# Minibinder substitutions against an archaeal exosome protein

The target is an exosome protein from Archaea.

Target sequence: MKYFHYMTVEVFVHATEEKEKVVEAVRNILGEDAFSASSFEETYAEGYHKNPIGILRWTLRSSSRAGSVLKRVMEEVGEELFTQIEDRVDDEGVLHIRLDKMKAYRGEIALARGREPVVLRFKIASYPRGREGAVRTLRRFIGPDG

Starting binder sequence: GEITDRLEINTKDSTILVTRDNDKIIRIYEVKDGKERLLHEYKNRLGFEEAIEEGLFIMDGDIYYIVEGELYKVLQ

Structure prediction before any mutation:
Amino acid sequence: MKYFHYMTVEVFVHATEEKEKVVEAVRNILGEDAFSASSFEETYAEGYHKNPIGILRWTLRSSSRAGSVLKRVMEEVGEELFTQIEDRVDDEGVLHIRLDKMKAYRGEIALARGREPVVLRFKIASYPRGREGAVRTLRRFIGPDG
Amino acid sequence: GEITDRLEINTKDSTILVTRDNDKIIRIYEVKDGKERLLHEYKNRLGFEEAIEEGLFIMDGDIYYIVEGELYKVLQ
Repeated sequence: MKYFHYMTVEVFVHATEEKEKVVEAVRNILGEDAFSASSFEETYAEGYHKNPIGILRWTLRSSSRAGSVLKRVMEEVGEELFTQIEDRVDDEGVLHIRLDKMKAYRGEIALARGREPVVLRFKIASYPRGREGAVRTLRRFIGPDG
Repeated sequence: GEITDRLEINTKDSTILVTRDNDKIIRIYEVKDGKERLLHEYKNRLGFEEAIEEGLFIMDGDIYYIVEGELYKVLQ
């Protein structure tokens, strides 16, 4: 059964940060297999009062690898994510998980508590499209046969 | 719905107004010359600050993010 169409990872890099450390945070989250299998895009943004920021995005189109990433993230974060994960599915059937960027760099996978997250988005395969179908698919994925 | 949260970000020519209502719908407006123009609307069940940072929007052909209460325009 296909559970995900794809997943993405998005993170901002401020001018004062070392981009390679932020990339390492993402590598720690995805794991080497998913990281190597993903495509990478970098763009930039500029505000009136702030230095430019980089916007880093990885896209992983492998359903099985996306599933493996989600299972590992759920295992690492534990009950805090498990008890609320369905609330993180939006009306378009996308699951959003915000992880702590600095902790990820240090090898710890934890939900973000501040404003510097690494954002994971999982496009859940569902029929029909939308939140209710996506939540049913997610429940099957989390269940014994997922 | 009833507005529960509000953020205003002033730009050179306008104001970006972000609201959230009690149904957890985020709305992003451009306010210019006393007129509001709806740019983007989406539902997000997270906290207001987290919900805003997940909502990029398009204004006059350019892509914008709101990061830490500040407006960023994507460079081409």

All structures and binding effects described here are model predictions, and experiments might show something different.

1. V67L, in binder strand 6, is predicted to be neutral. Leucine rests against target F12 just as valine does. Elsewhere, binder E54 gains a salt bridge to target R121, while binder E49 loses its salt bridge to target R115 and binder L46 leaves target R88. The starting design remains the reference, the best design so far.

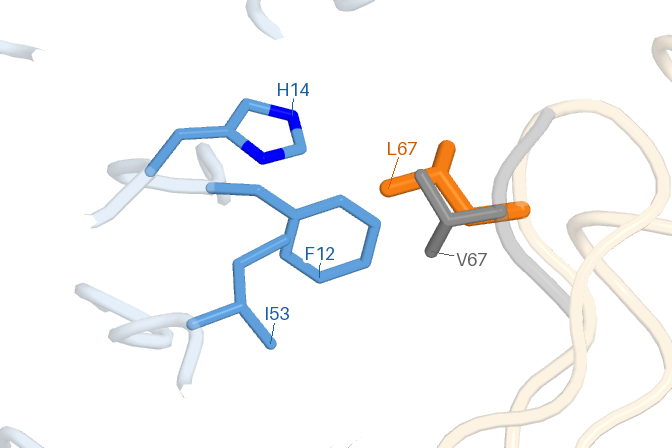
V67L is shown with target F12, H14 and I53, with the old side chain in gray, the new one in orange and target residues in blue. Each close-up shows one of several predicted models, with close polar atoms joined by dashes; the discussion ignores those that don't recur across predictions.

2. Y65E, also in strand 6, comes out far behind in the prediction. The tyrosine hydrogen-bonds to target E10 and R57 and lies against target E10, F12 and I55. With glutamate, the binder cannot be placed reliably. Losing the ring and bringing a negative charge toward target E10 are plausible causes, and Y65 stays.

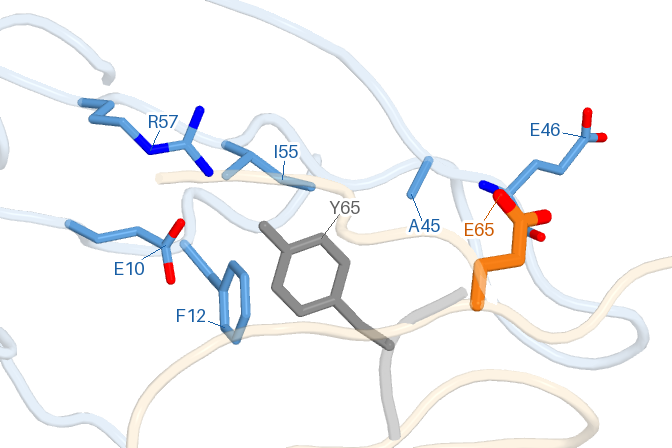
Y65E is laid onto the reference pose beside target E10, F12, I55 and R57.

3. With Y72T, in strand 7, predicted affinity decreases sharply. The tyrosine nestles among target A45, E46, G47, K50 and I53, whereas the threonine design has no dependable bound arrangement. A short side chain probably cannot cover this broad patch. The reference is unchanged.

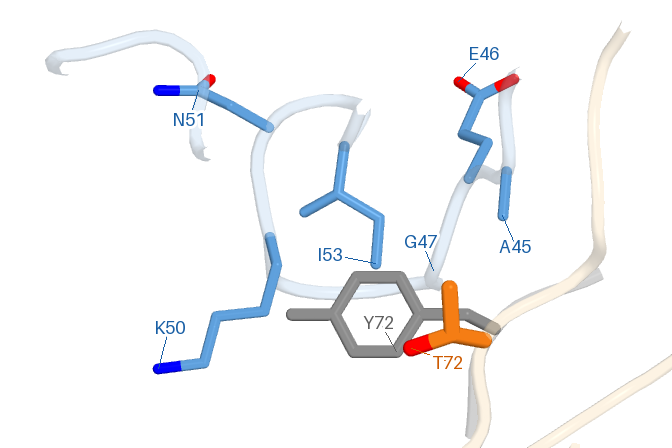
Y72T is overlaid on the reference pose among target A45, E46, G47, K50 and I53.

4. L75R, in the loop near the binder's C-terminus, comes out level in the prediction. Both residues make a backbone hydrogen bond with target Y44 and touch target Y44 and E46. Arginine gives up contact with target A45 and adds a salt bridge to target E46, apparently an even trade. Leucine is retained.

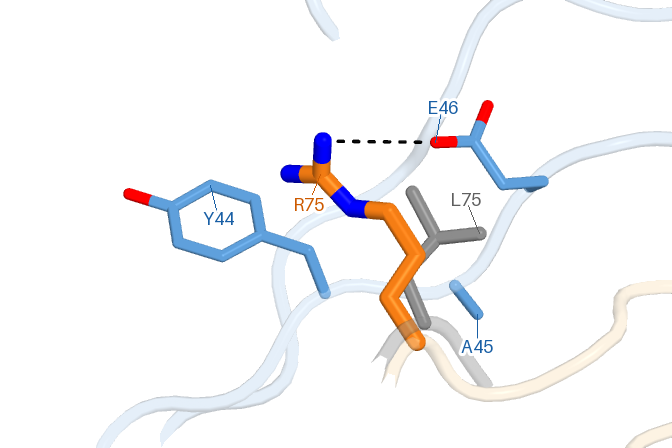
L75R is shown with target Y44, A45 and E46.

5. K43R, in strand 4, leaves predicted affinity about the same. Lysine only grazes target D91, while arginine settles against it and forms a salt bridge. Binder E49 meanwhile loses its salt bridge to target R115. The new charge pair brings no evident net benefit, and the substitution is not kept.

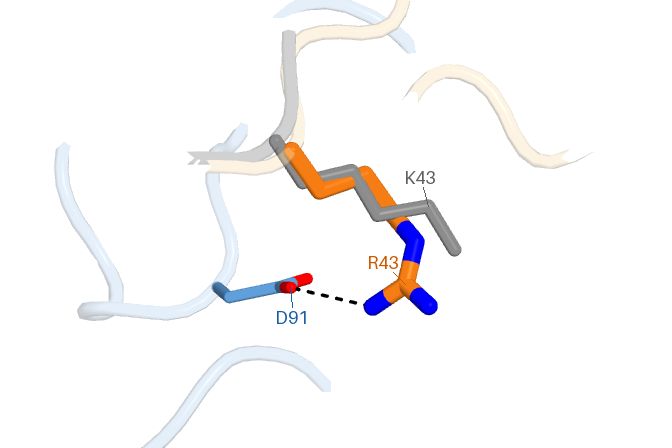
K43R is shown beside target D91.

6. V67I, in strand 6, is predicted to be beneficial. The side chain still meets target F12. Binder L46 gains contact with target H96, and binder E54 exchanges its hydrogen bond to that histidine for a salt bridge to target R121. The same bridge appears with the neutral V67L, so it is unlikely to be the whole explanation. Isoleucine may fit because it adds bulk while keeping valine's strand-favoring beta branch. This design becomes the reference.

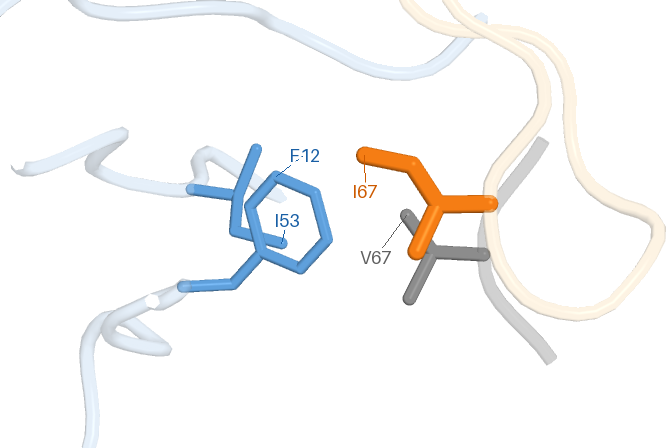
V67I is shown with target F12 and I53.

7. G47P, in the loop before helix 1, comes out ahead in the prediction. Neither residue has a persistent contact with the target, and binder E49 loses its salt bridge to target R115, so the contacts do not explain the gain. Proline may stiffen the loop that carries binder R45 and L46. The reference now includes V67I and G47P.

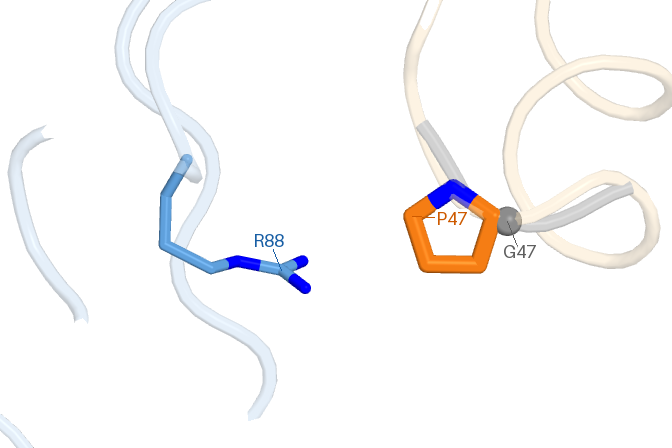
G47P is shown with target R88.

8. Predicted affinity decreases with E54G, in helix 1. Glutamate lies against target H96 and pairs with target R121, while glycine only brushes target F12. Binder E53 also loses its salt bridge to target R98. Binder E53, I67 and L71 pick up contacts with target F12, I53 and Y48, respectively, but these apparently cannot offset the lost charge pairs and glycine's poor helix propensity. E54 stays.

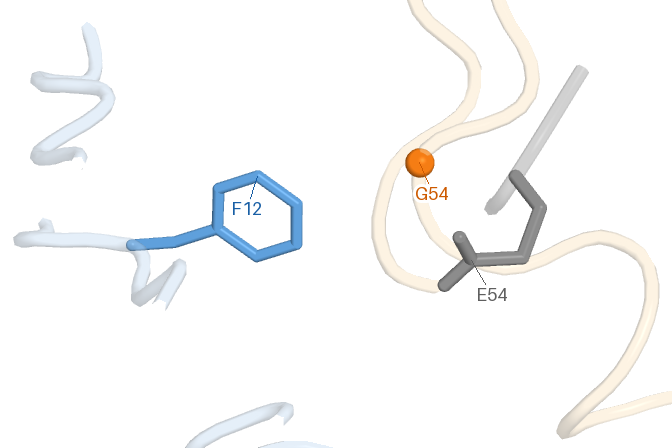
E54G is shown near target F12, with the reference binder laid onto the new pose.

9. E53A, in the same helix, is predicted to be deleterious. The salt bridge to target R98 disappears, and alanine finds no lasting partner. Although binder L71 gains contact with target Y48, the result suggests that an acid facing this basic part of the target is useful. The reference keeps E53.

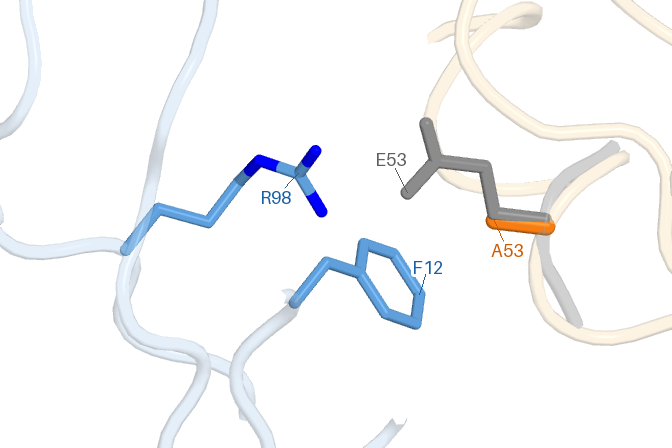
E53A is shown with target F12 and R98.

10. Y72S, in strand 7, comes out behind in the prediction. Serine only skims target A45, E46, G47 and I53 and no longer reaches target K50, and binder T11 loses contact with target Y48. As with threonine, the likely problem is the missing ring surface. The penalty is smaller here, though against a different reference. Tyrosine is retained.

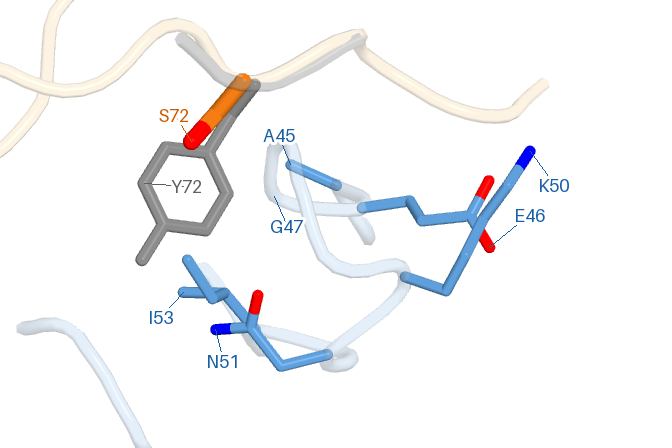
Y72S is shown among target A45, E46, G47, K50 and I53.

11. L46Y, in the loop before helix 1, is predicted to be strongly deleterious. Leucine sits against target R88, D90 and H96. Tyrosine loses the D90 contact, keeps the others and hydrogen-bonds to the backbone of target R88, but binder K43 and R45 both let go of target D91. Binder Y65 gains contacts with target E10 and F12, and binder E68 with target E116, without rescuing the design. The larger ring may disturb the seating of the loop, and L46 stays.

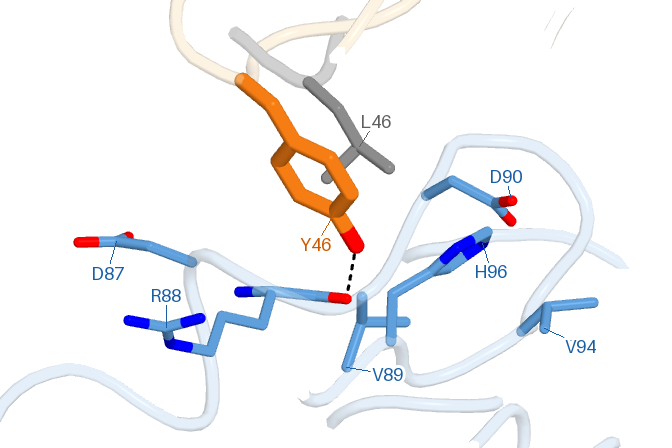
L46Y is shown with target D87, R88, D90 and H96.

12. With Y65I, in strand 6, predicted affinity decreases steeply. In the current reference the tyrosine's only steady partner is target I55, yet the isoleucine design yields no trustworthy placement on the target. Hydrophobic character alone seems insufficient here, perhaps because isoleucine lacks both reach and a polar tip. The reference stands.

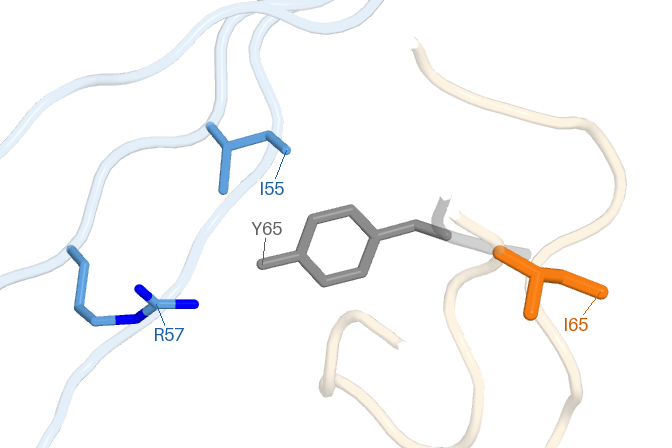
Y65I is laid onto the reference pose beside target I55 and R57.

13. K73H, in strand 7, comes out behind in the prediction. Histidine preserves the backbone hydrogen bond with target E46, and the only other change is that binder E68 no longer sits near the like-charged target E116. These contacts do not account for the decline. Lysine is kept.

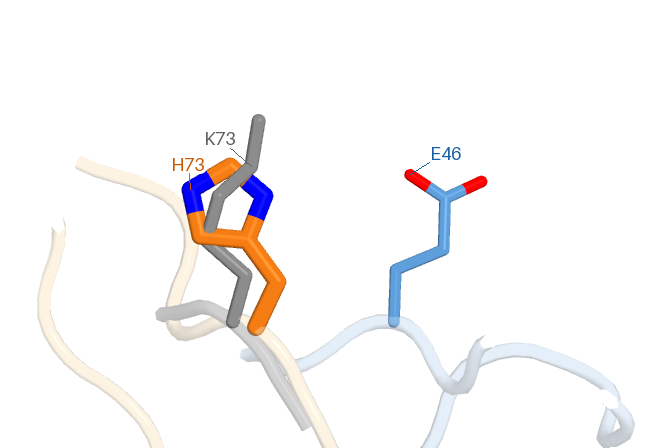
K73H is shown beside target E46.

14. L75K, in the C-terminal loop, is predicted to be deleterious. Leucine's backbone hydrogen bond to target Y44 and its packing along target Y44, A45 and E46 all vanish, as does the salt bridge from binder E68 to target R115. Arginine is tolerated here in the starting design, so the cause is more likely the detached tail than positive charge itself. L75 remains.

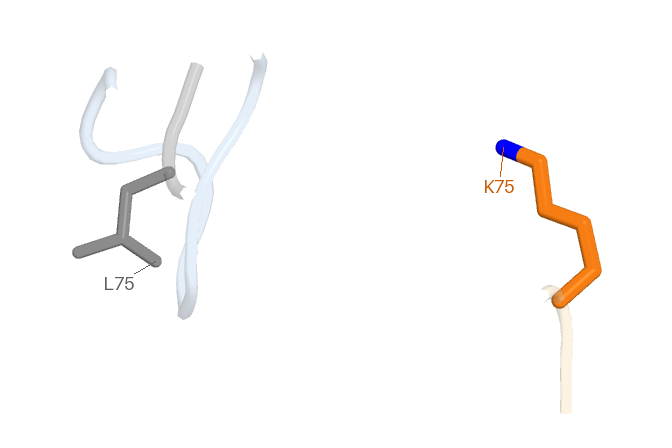
L75K is shown with the reference binder laid onto the new pose and no target residue near enough to draw.

15. With Y65R, in strand 6, predicted affinity increases. In place of tyrosine's contact with target I55, arginine forms a salt bridge with target E10 and lies against target F12, despite the nearby positive charges of target R57 and R121. Binder R45 and I67 gain contacts with target D90 and I53, respectively, while binder L75 leaves target A45. A long side chain able to donate hydrogen bonds to target E10 seems preferred, which would also fit the glutamate and isoleucine results. Y65R joins the reference.

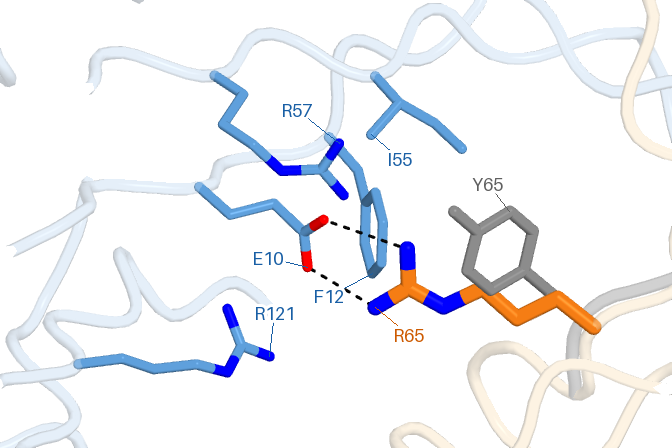
Y65R is shown with target E10, F12, I55, R57 and R121.

16. N10P, in strand 1, is predicted to be neutral. Asparagine makes only glancing contact with target H49, whereas proline's backbone forms a hydrogen bond to it. That bond appears to add little overall, and the substitution is not carried forward.

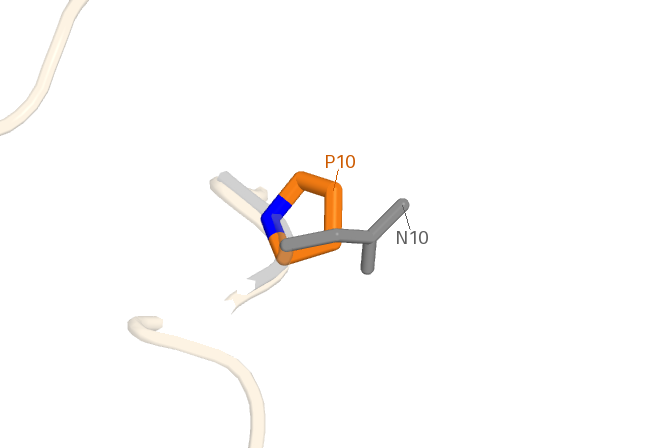
N10P is shown with no target residue close enough to draw.

The best of the series is design 15, which combines G47P, Y65R and V67I. It comes out far ahead of the starting design in the prediction, and its interface is modelled with confidence.

Final binder sequence: GEITDRLEINTKDSTILVTRDNDKIIRIYEVKDGKERLLHEYKNRLPFEEAIEEGLFIMDGDIYRIIEGELYKVLQ

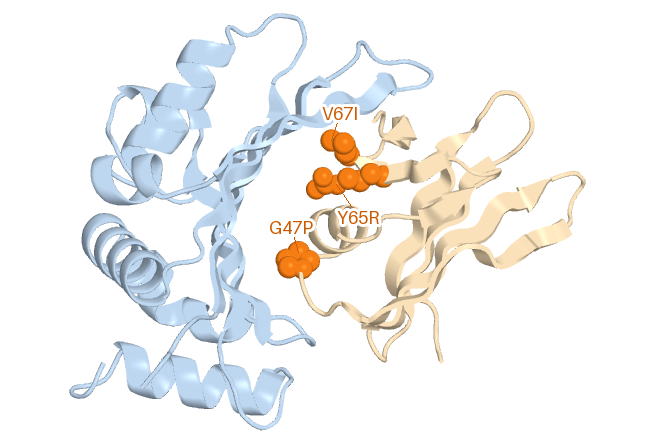
The whole final complex is shown with the target in pale blue, the binder in pale orange and the side chains changed by G47P, Y65R and V67I as orange spheres.

The predictions favor a binder that pairs its backbone with the target strand at Y44 and E46, here through binder L75 and K73, and covers the adjoining patch with a large aromatic side chain, binder Y72. Against target F12, they favor isoleucine at binder position 67 over valine or leucine. At binder position 65 they favor a long hydrogen-bond donor that reaches target E10, with arginine ahead of tyrosine.

On helix 1, the predictions favor acids facing the target's arginines. In the final model, binder E50 pairs with target R88 and R98, and binder E54 with target R121. Binder E53 is also preferred to alanine, although its salt bridge is absent from that model. The preceding binder loop does best with leucine at 46, against target R88, D90 and H96, and proline at 47, with binder K43 and R45 in reach of target D91.

The binder choices predicted to be worth avoiding are small polar residues at 72, glutamate or isoleucine at 65, tyrosine at 46, histidine at 73, lysine at 75, and removal of the acids at 53 or 54. An added salt bridge or hydrogen bond, as at binder positions 10, 43 and 75, does not necessarily increase predicted affinity.